Biochemist: A leucine on the target sits among three aromatic side chains of the starting antibody Fv. The target is a CdiI immunity protein domain-containing protein from Kribbella.

Target: MGPTDVVGEWEDFVESCTEGYLDDIYEFNNDLDIRALIERLLNDRNLARFQQMGWVRAQVSEVDEKYRAILRPEIDRPTRPWWEARLPRLAGAELAEEFRLRYGVEVEVVND

Starting design: VH: QVQLVQSGAEVKKPGASVKVSCKASGYTLTDYYMHWVRQAPGQGLEWIGEFFPKFSRINYNEKFKSKATMTVDTSTNTAYMELSSLRSEDTAVYYCASYVRLNPYSLESYWGQGTLVTVSS VL: DIQMTQSPSSLSASVGDRVTITCSASSSVSDIYWYQQKPGKAPKLLIYDASRLQSGVPSRFSGSGSGTDYTFTISSLQPEDIATYYCQQGNQRPQTFGQGTKVEIK

The two are predicted to dock like this:
Amino acid sequence: MGPTDVVGEWEDFVESCTEGYLDDIYEFNNDLDIRALIERLLNDRNLARFQQMGWVRAQVSEVDEKYRAILRPEIDRPTRPWWEARLPRLAGAELAEEFRLRYGVEVEVVND
Amino acid sequence: QVQLVQSGAEVKKPGASVKVSCKASGYTLTDYYMHWVRQAPGQGLEWIGEFFPKFSRINYNEKFKSKATMTVDTSTNTAYMELSSLRSEDTAVYYCASYVRLNPYSLESYWGQGTLVTVSS
Amino acid sequence: DIQMTQSPSSLSASVGDRVTITCSASSSVSDIYWYQQKPGKAPKLLIYDASRLQSGVPSRFSGSGSGTDYTFTISSLQPEDIATYYCQQGNQRPQTFGQGTKVEIK
Repeated sequence: MGPTDVVGEWEDFVESCTEGYLDDIYEFNNDLDIRALIERLLNDRNLARFQQMGWVRAQVSEVDEKYRAILRPEIDRPTRPWWEARLPRLAGAELAEEFRLRYGVEVEVVND
Repeated sequence: QVQLVQSGAEVKKPGASVKVSCKASGYTLTDYYMHWVRQAPGQGLEWIGEFFPKFSRINYNEKFKSKATMTVDTSTNTAYMELSSLRSEDTAVYYCASYVRLNPYSLESYWGQGTLVTVSS
Repeated sequence: DIQMTQSPSSLSASVGDRVTITCSASSSVSDIYWYQQKPGKAPKLLIYDASRLQSGVPSRFSGSGSGTDYTFTISSLQPEDIATYYCQQGNQRPQTFGQGTKVEIK
């Protein structure tokens, strides 16, 4: 999977969260791991010299801003990367209940 | 004020069934997972499964899937676990437990007192 | 299934000693709980979220770690700390416990 494919997956996830993520907590956490992969790619010295990586950095930054804009209060693990430290403001009913049960955080529920 | 009170000890013969109850007070059990855990004499803890009634979500440990059946009676705020086809190795203390998190900075853990089920010939 | 391997299985220490118990997971976890269990009693939660101390639990108890390796510490062992201690992961189903560590006073 190349860098542009991974950025596309991150963008798809963020769009889902903007509308209210409908899958369960396990799928949500798997999708968050995409951003951890992106962080490793952005820090890879062997990739840094390619012109395409400038575009990748710009695209990730744009999608990251969209995700930051929809995040709610931090969960109870402040040493985590920023994308894991907070939860999106909207979620489907089942995911929202898992946020409440696991993290004690209430988010707005969308109908699924 | 939250309390989980389990039914009393049972003595059963091999092949029989037993139904252990866990009555919750001080909170509504449909709002949280109810977990069942067992402990054979002198042994460690084994997770049997969990039930979240609001979404009818039930997860069994595969080891116990053909042995245990978890149910809930919402009108009495009581959880049940039935054990079928009892064998001597099912002799154990069975616990119900629930975890309640009201905010990101606290967690409450509630355990029933345990129910000893003894299976002997 | 995630295997939780706890070490040691038992230990004997003097009052005032630092006691360390480790818990190793077969794959990465983060929702780690530590319990104390005294004979004839239900387990009591001491630590949740790997390092957060439950309300009312003395500060001599602590937890740390990440990924697959977690540590539970009693900084100064007291007579009332004689018990069996268990770790548990809550990340995956089935939830799994370590096999326990029996702590005794010399």

Numbering is sequential along each chain. Binder residues are tagged VH or VL; untagged residues are the target's.

Structural biologist: That leucine is Leu101, touched by VH Tyr32, VH Tyr33 and VH Phe52. All structures and outcomes here are computed predictions, untested by experiment.

Biochemist: VH p.Tyr33Glu replaces one of those rings, which also hydrogen-bonds to Glu98. Should it be avoided?

Structural biologist: Yes, predicted binding drops sharply, and no reliable pose emerges. The swap probably uncovers Leu101 and sets a negative charge against Glu98.

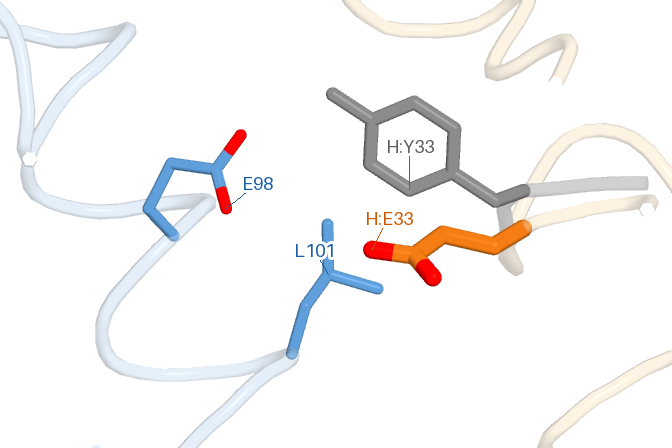
VH p.Tyr33Glu overlaid on the baseline pose near Glu98 and Leu101, with the old side chain gray, the new orange and target residues blue. Here and below, any dashes link polar atoms that lie close in one sampled model; the text counts only contacts that most of the models share.

Biochemist: VH p.Phe52Trp/p.Arg57Gln/p.Pro104Ser changes residues that, respectively, rest on Glu97 and Leu101, form salt bridges with Asp24 and Glu94, and touch Gly104. Is binding lower or higher?

Structural biologist: Much lower in the prediction, with no dependable pose. Lost salt bridges may contribute, but no swap is isolated.

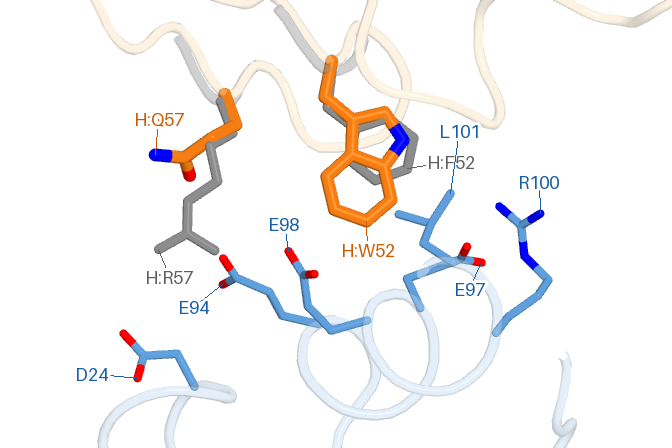
VH p.Phe52Trp/p.Arg57Gln overlaid on the baseline pose near Asp24, Glu94, Glu97 and Leu101.

Biochemist: Consider VH p.Arg101Lys/VL p.Asp31Thr/VL p.Arg52Asn. VH Arg101 hydrogen-bonds to Arg102's backbone, VL Asp31 pairs with Arg77, and VL Arg52 grazes Asp76. Worth it?

Structural biologist: Probably not; binding is predicted to fall steeply. The pose is uncertain. Lysine might not reproduce arginine's hydrogen bonding, though any of the three could matter.

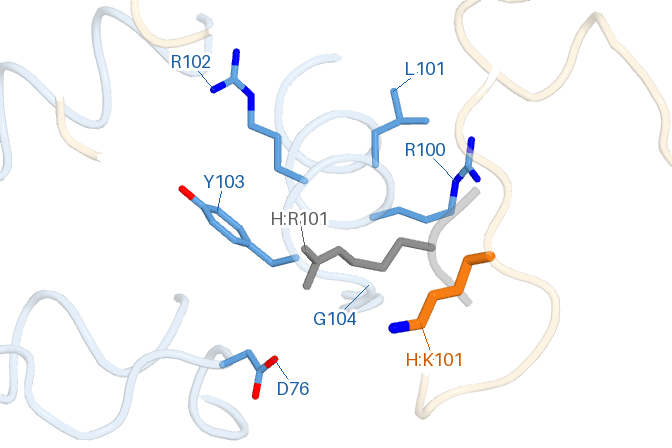
VH p.Arg101Lys overlaid on the baseline pose near Arg102, Tyr103 and Gly104.

Biochemist: VH p.Tyr33Ile/VH p.Phe52Asp/VL p.Arg93Leu replaces two rings on Leu101 and a positive charge near Arg102. If built, would it beat the baseline?

Structural biologist: Probably not; it is expected to fall far short. No convincing pose appears. Stripping away rings while adding an acid near Glu97 is a plausible cause.

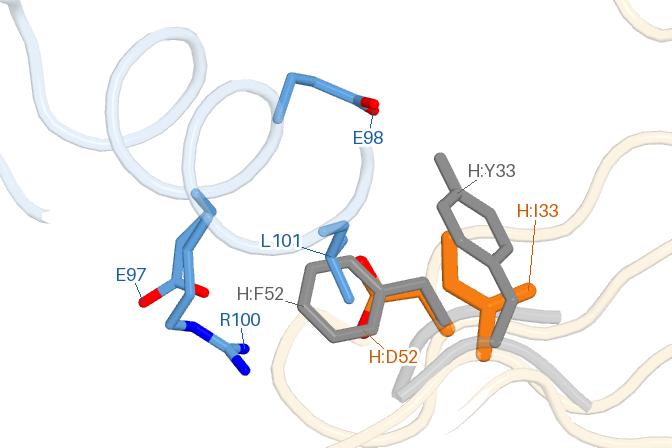
VH p.Tyr33Ile/p.Phe52Asp overlaid on the baseline pose near Glu97, Glu98 and Leu101.

Biochemist: VL p.Asp31Glu lengthens the acid paired with Arg77. True or false: it weakens binding.

Structural biologist: False; predicted binding barely shifts. The glutamate loses that salt bridge and only brushes Arg102 and Tyr103, suggesting the bridge matters little. The starting design remains the baseline.

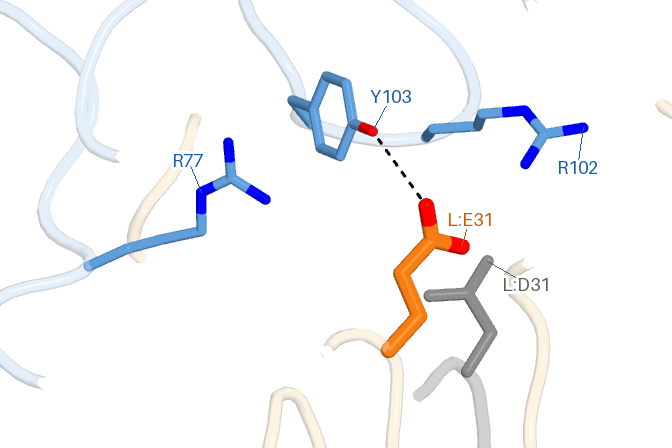
VL p.Asp31Glu with Arg77, Arg102 and Tyr103.

Biochemist: In VH p.Tyr99Arg/VH p.Pro104Tyr/VL p.Gln92His, only the old proline has a steady contact, with Gly104. Should this combination be avoided?

Structural biologist: No, it greatly boosts predicted binding and becomes the baseline. VH Tyr104 lies against Ile75 and hydrogen-bonds to Asp76's backbone, while its own backbone bonds to Gly104's. VL His92 rests on Asn29 and hydrogen-bonds to Asn30 and Asp33. VH Arg99 makes no lasting contact. Anchoring two separate patches probably helps, though this design cannot divide the credit.

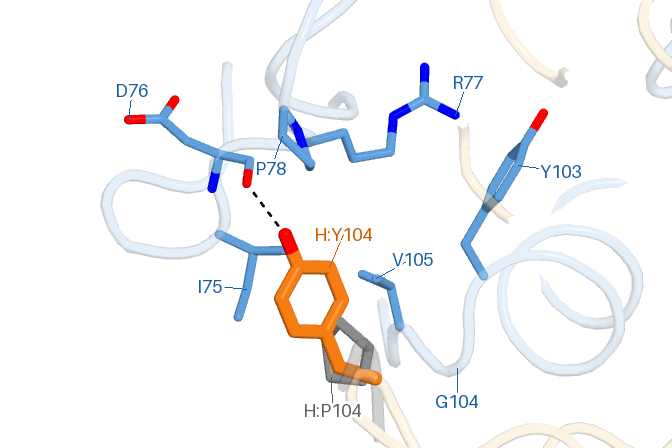
VH p.Pro104Tyr with Ile75, Asp76 and Gly104.

Biochemist: VL p.Gln95Leu replaces a hydrogen-bond partner of Tyr26. Does binding go down or up?

Structural biologist: Neither; it is computed to be essentially the same. Leucine leans on Tyr26, perhaps offsetting the lost bond. The swap is not kept.

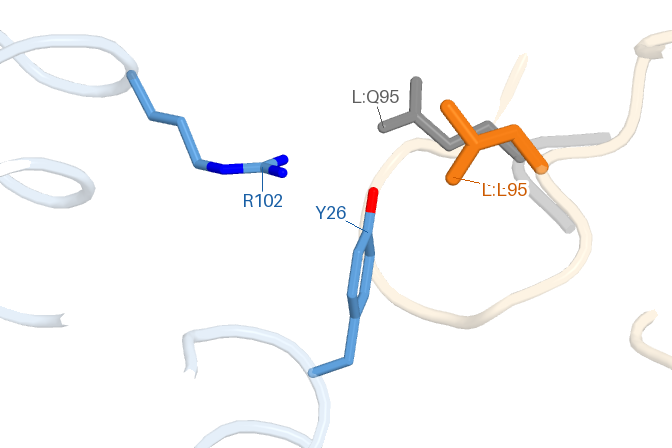
VL p.Gln95Leu with Tyr26 and Arg102.

Biochemist: How about VH p.Lys54Arg/VH p.Arg57Lys/VL p.Ser28Lys? VH Lys54 pairs with Glu97, VH Arg57 with Asp24 and Glu94, and VL Ser28 has no steady partner. Worthwhile?

Structural biologist: Probably not; predicted binding falls. Those salt bridges survive and VL Lys28 adds one to Glu84, but VH Arg54 sits close to Arg100. Repulsion there may be the cost.

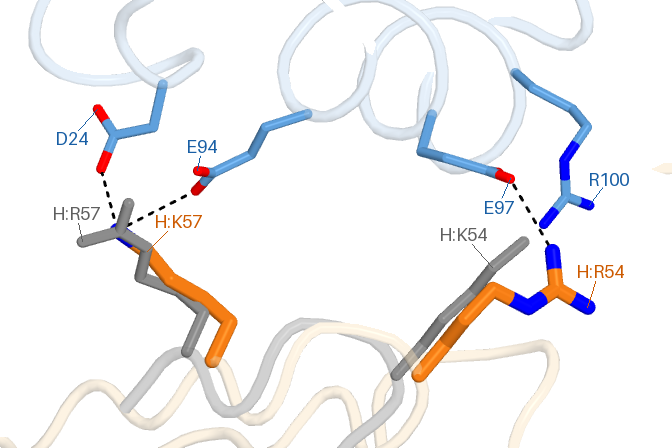
VH p.Lys54Arg/p.Arg57Lys with Asp24, Glu94, Glu97 and Arg100.

Biochemist: VH p.Lys54Tyr/p.Phe55Ala/p.Tyr104Asp replaces Glu97's salt-bridge partner, a ring across Ala93, Glu94 and Glu97, and the ring on Ile75. Would that design outdo the baseline?

Structural biologist: Probably not; modelled binding is far weaker, with no trustworthy pose. Losing two rings and a salt bridge likely removes too much support.

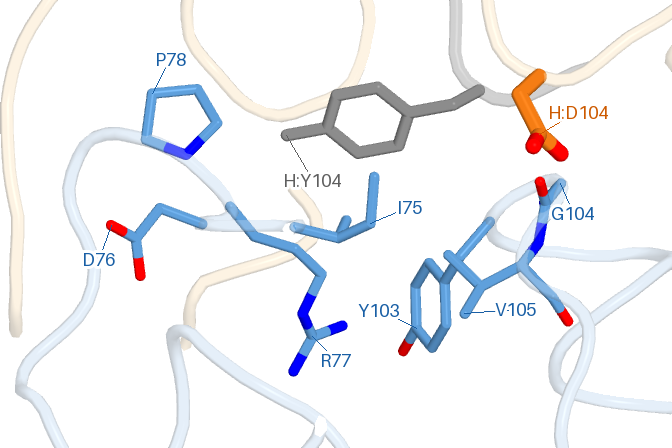
VH p.Tyr104Asp overlaid on the baseline pose near Ile75, Asp76 and Gly104.

Biochemist: VL p.Arg93Trp replaces an arginine now lying on Tyr26 and paired with Glu27. True or false: binding weakens.

Structural biologist: False; the prediction hardly moves. Tryptophan still covers Tyr26, so the salt bridge seems dispensable. The baseline stays.

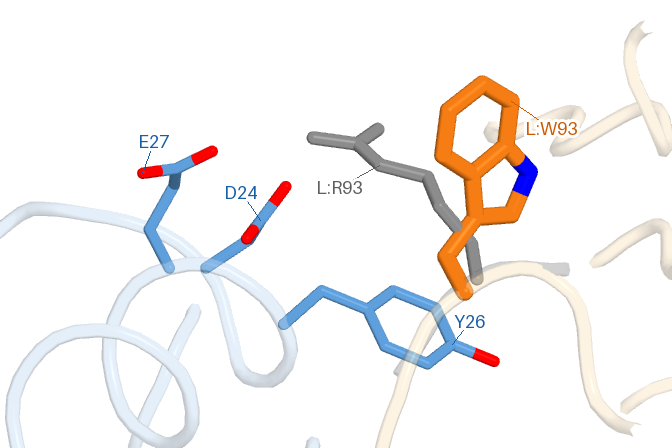
VL p.Arg93Trp with Asp24, Tyr26 and Glu27.

Biochemist: VH p.Arg57Lys alone changes the partner of Asp24 and Glu94. Is it one to avoid?

Structural biologist: No, predicted binding improves, and this becomes the baseline. Lysine keeps both salt bridges, so local contacts don't explain the gain, though VL Gly90 gains a backbone hydrogen bond to Arg102. The earlier combination containing it probably suffers from its other swaps.

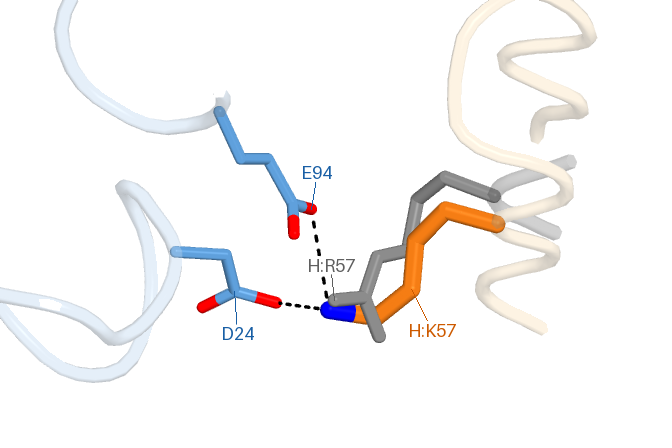
VH p.Arg57Lys with Asp24 and Glu94.

Biochemist: VH p.Tyr32Arg/VL p.Ser30Leu/VL p.Gly90Arg changes residues touching Leu101, Arg80 and Arg102, respectively. Is binding lower or higher afterward?

Structural biologist: Lower, by prediction. VL Leu30 reaches Arg80 and Glu84, but VH Arg32 lets go of Leu101. VL Arg90 keeps the backbone bond yet brings positive charge beside Arg102, which loses VH Tyr33 and VH Glu50 as partners. Either new arginine could be responsible.

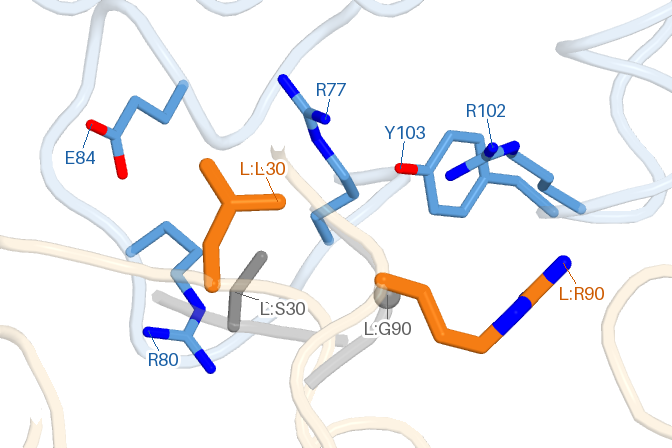
VL p.Ser30Leu/p.Gly90Arg with Arg80, Glu84 and Arg102.

Biochemist: I'm thinking about VL p.His92Gln, reverting the residue that meets Asn29, Asn30 and Asp33. Worth it?

Structural biologist: Probably not; a large loss of binding is predicted. Glutamine merely skims Tyr26 and Asn30. This isolates the histidine's importance, probably because its rigid ring holds hydrogen-bonding atoms in place.

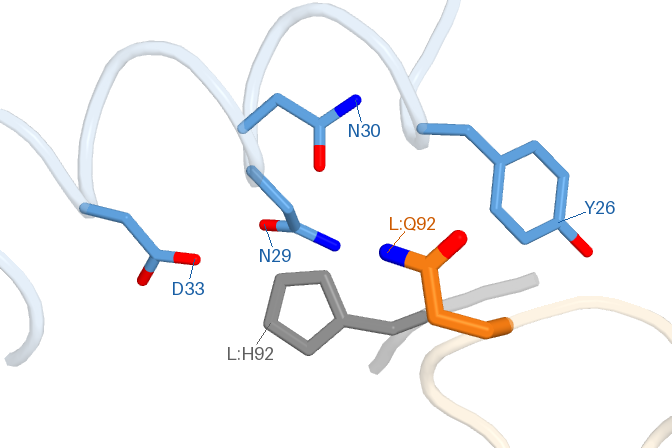
VL p.His92Gln with Tyr26, Asn29, Asn30 and Asp33.

Biochemist: VL p.Arg93Leu, alone, replaces the arginine on Tyr26 and Glu27. Assuming it were built, would it beat the baseline?

Structural biologist: Probably not; they are predicted to be even, so arginine stays. Like tryptophan, leucine keeps contact with Tyr26, suggesting that packing suffices here.

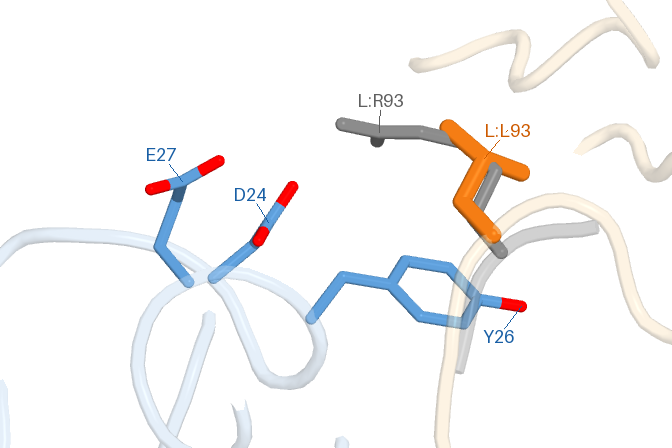
VL p.Arg93Leu with Asp24, Tyr26 and Glu27.

Biochemist: VL p.Ser28Glu alters a serine without a steady contact. True or false: it makes a weaker binder.

Structural biologist: False; computed binding scarcely changes, and the swap is not kept. The glutamate approaches Glu84, but water may screen the like charges at this edge.

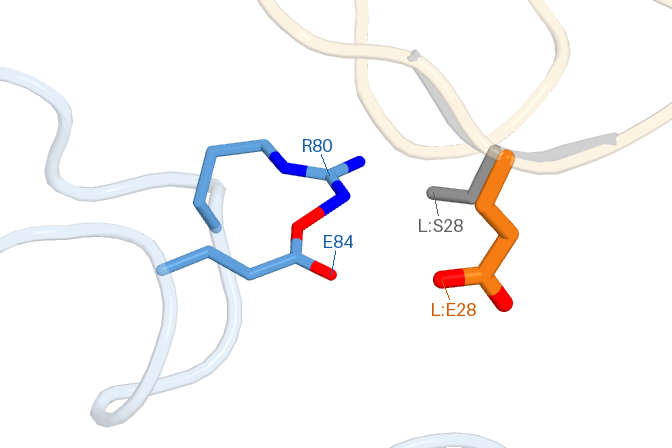
VL p.Ser28Glu with Arg80 and Glu84.

Biochemist: VH p.Phe55Glu/VL p.Asn91Phe/VL p.His92Asp replaces the ring over Ala93, Glu94 and Glu97, an asparagine whose backbone bonds to Asn29, and the histidine bonded to Asn30 and Asp33. Should it be avoided?

Structural biologist: Yes, predicted binding plunges, and the pose is unresolved. Two new acids facing acidic patches may be repelled, though the swaps cannot be separated.

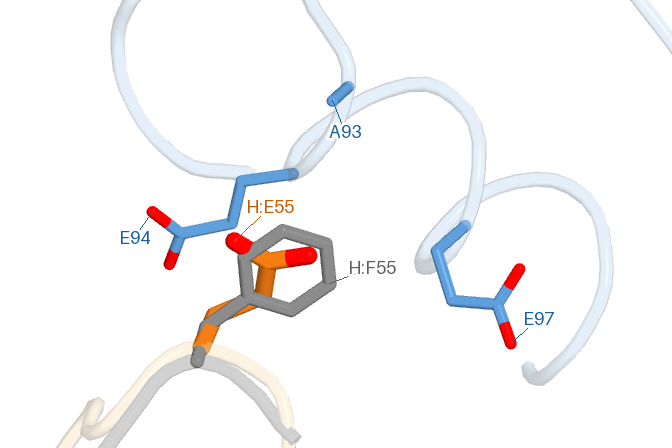
VH p.Phe55Glu overlaid on the baseline pose near Ala93, Glu94 and Glu97.

Biochemist: Which design comes out best overall?

Structural biologist: The one carrying VH p.Arg57Lys/VH p.Tyr99Arg/VH p.Pro104Tyr/VL p.Gln92His. It is predicted to bind far better than the start, with a confidently modelled interface.

Final design: VH: QVQLVQSGAEVKKPGASVKVSCKASGYTLTDYYMHWVRQAPGQGLEWIGEFFPKFSKINYNEKFKSKATMTVDTSTNTAYMELSSLRSEDTAVYYCASRVRLNYYSLESYWGQGTLVTVSS VL: DIQMTQSPSSLSASVGDRVTITCSASSSVSDIYWYQQKPGKAPKLLIYDASRLQSGVPSRFSGSGSGTDYTFTISSLQPEDIATYYCQQGNHRPQTFGQGTKVEIK

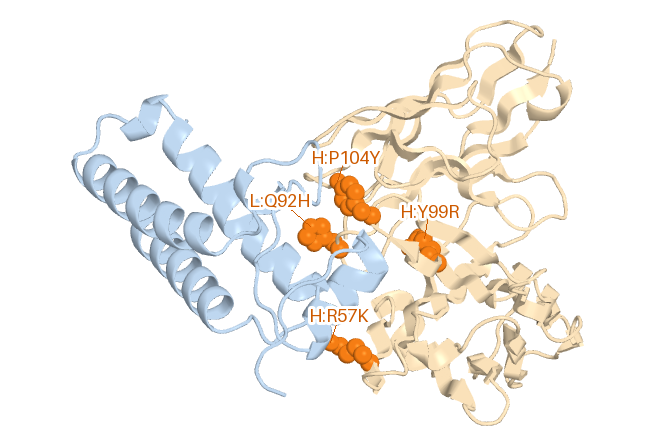
The final complex, target pale blue and binder pale orange, with side chains that differ from the start as orange spheres.

Biochemist: So what does this target want from a binder?

Structural biologist: The predictions most clearly favor VH Tyr33 against Glu98 and Leu101, VL His92 bonded to Asn30 and Asp33, and lysine over arginine at VH 57, between Asp24 and Glu94. Evidence from combined swaps is less direct, but supports the rings of VH Tyr32, VH Phe52 and VH Phe55 along the Leu101 helix, VH Tyr104 by Asp76, VH Lys54 at Glu97, and VH Arg101 on Arg102's backbone.

VL 93 and VL 95 tolerate hydrophobic side chains that keep touching Tyr26, and VL 28 and VL 31 tolerate glutamate. The predictions disfavor uncovering Leu101, placing acids opposite the target's acidic patches and, more tentatively, crowding Arg100 or Arg102 with new arginines.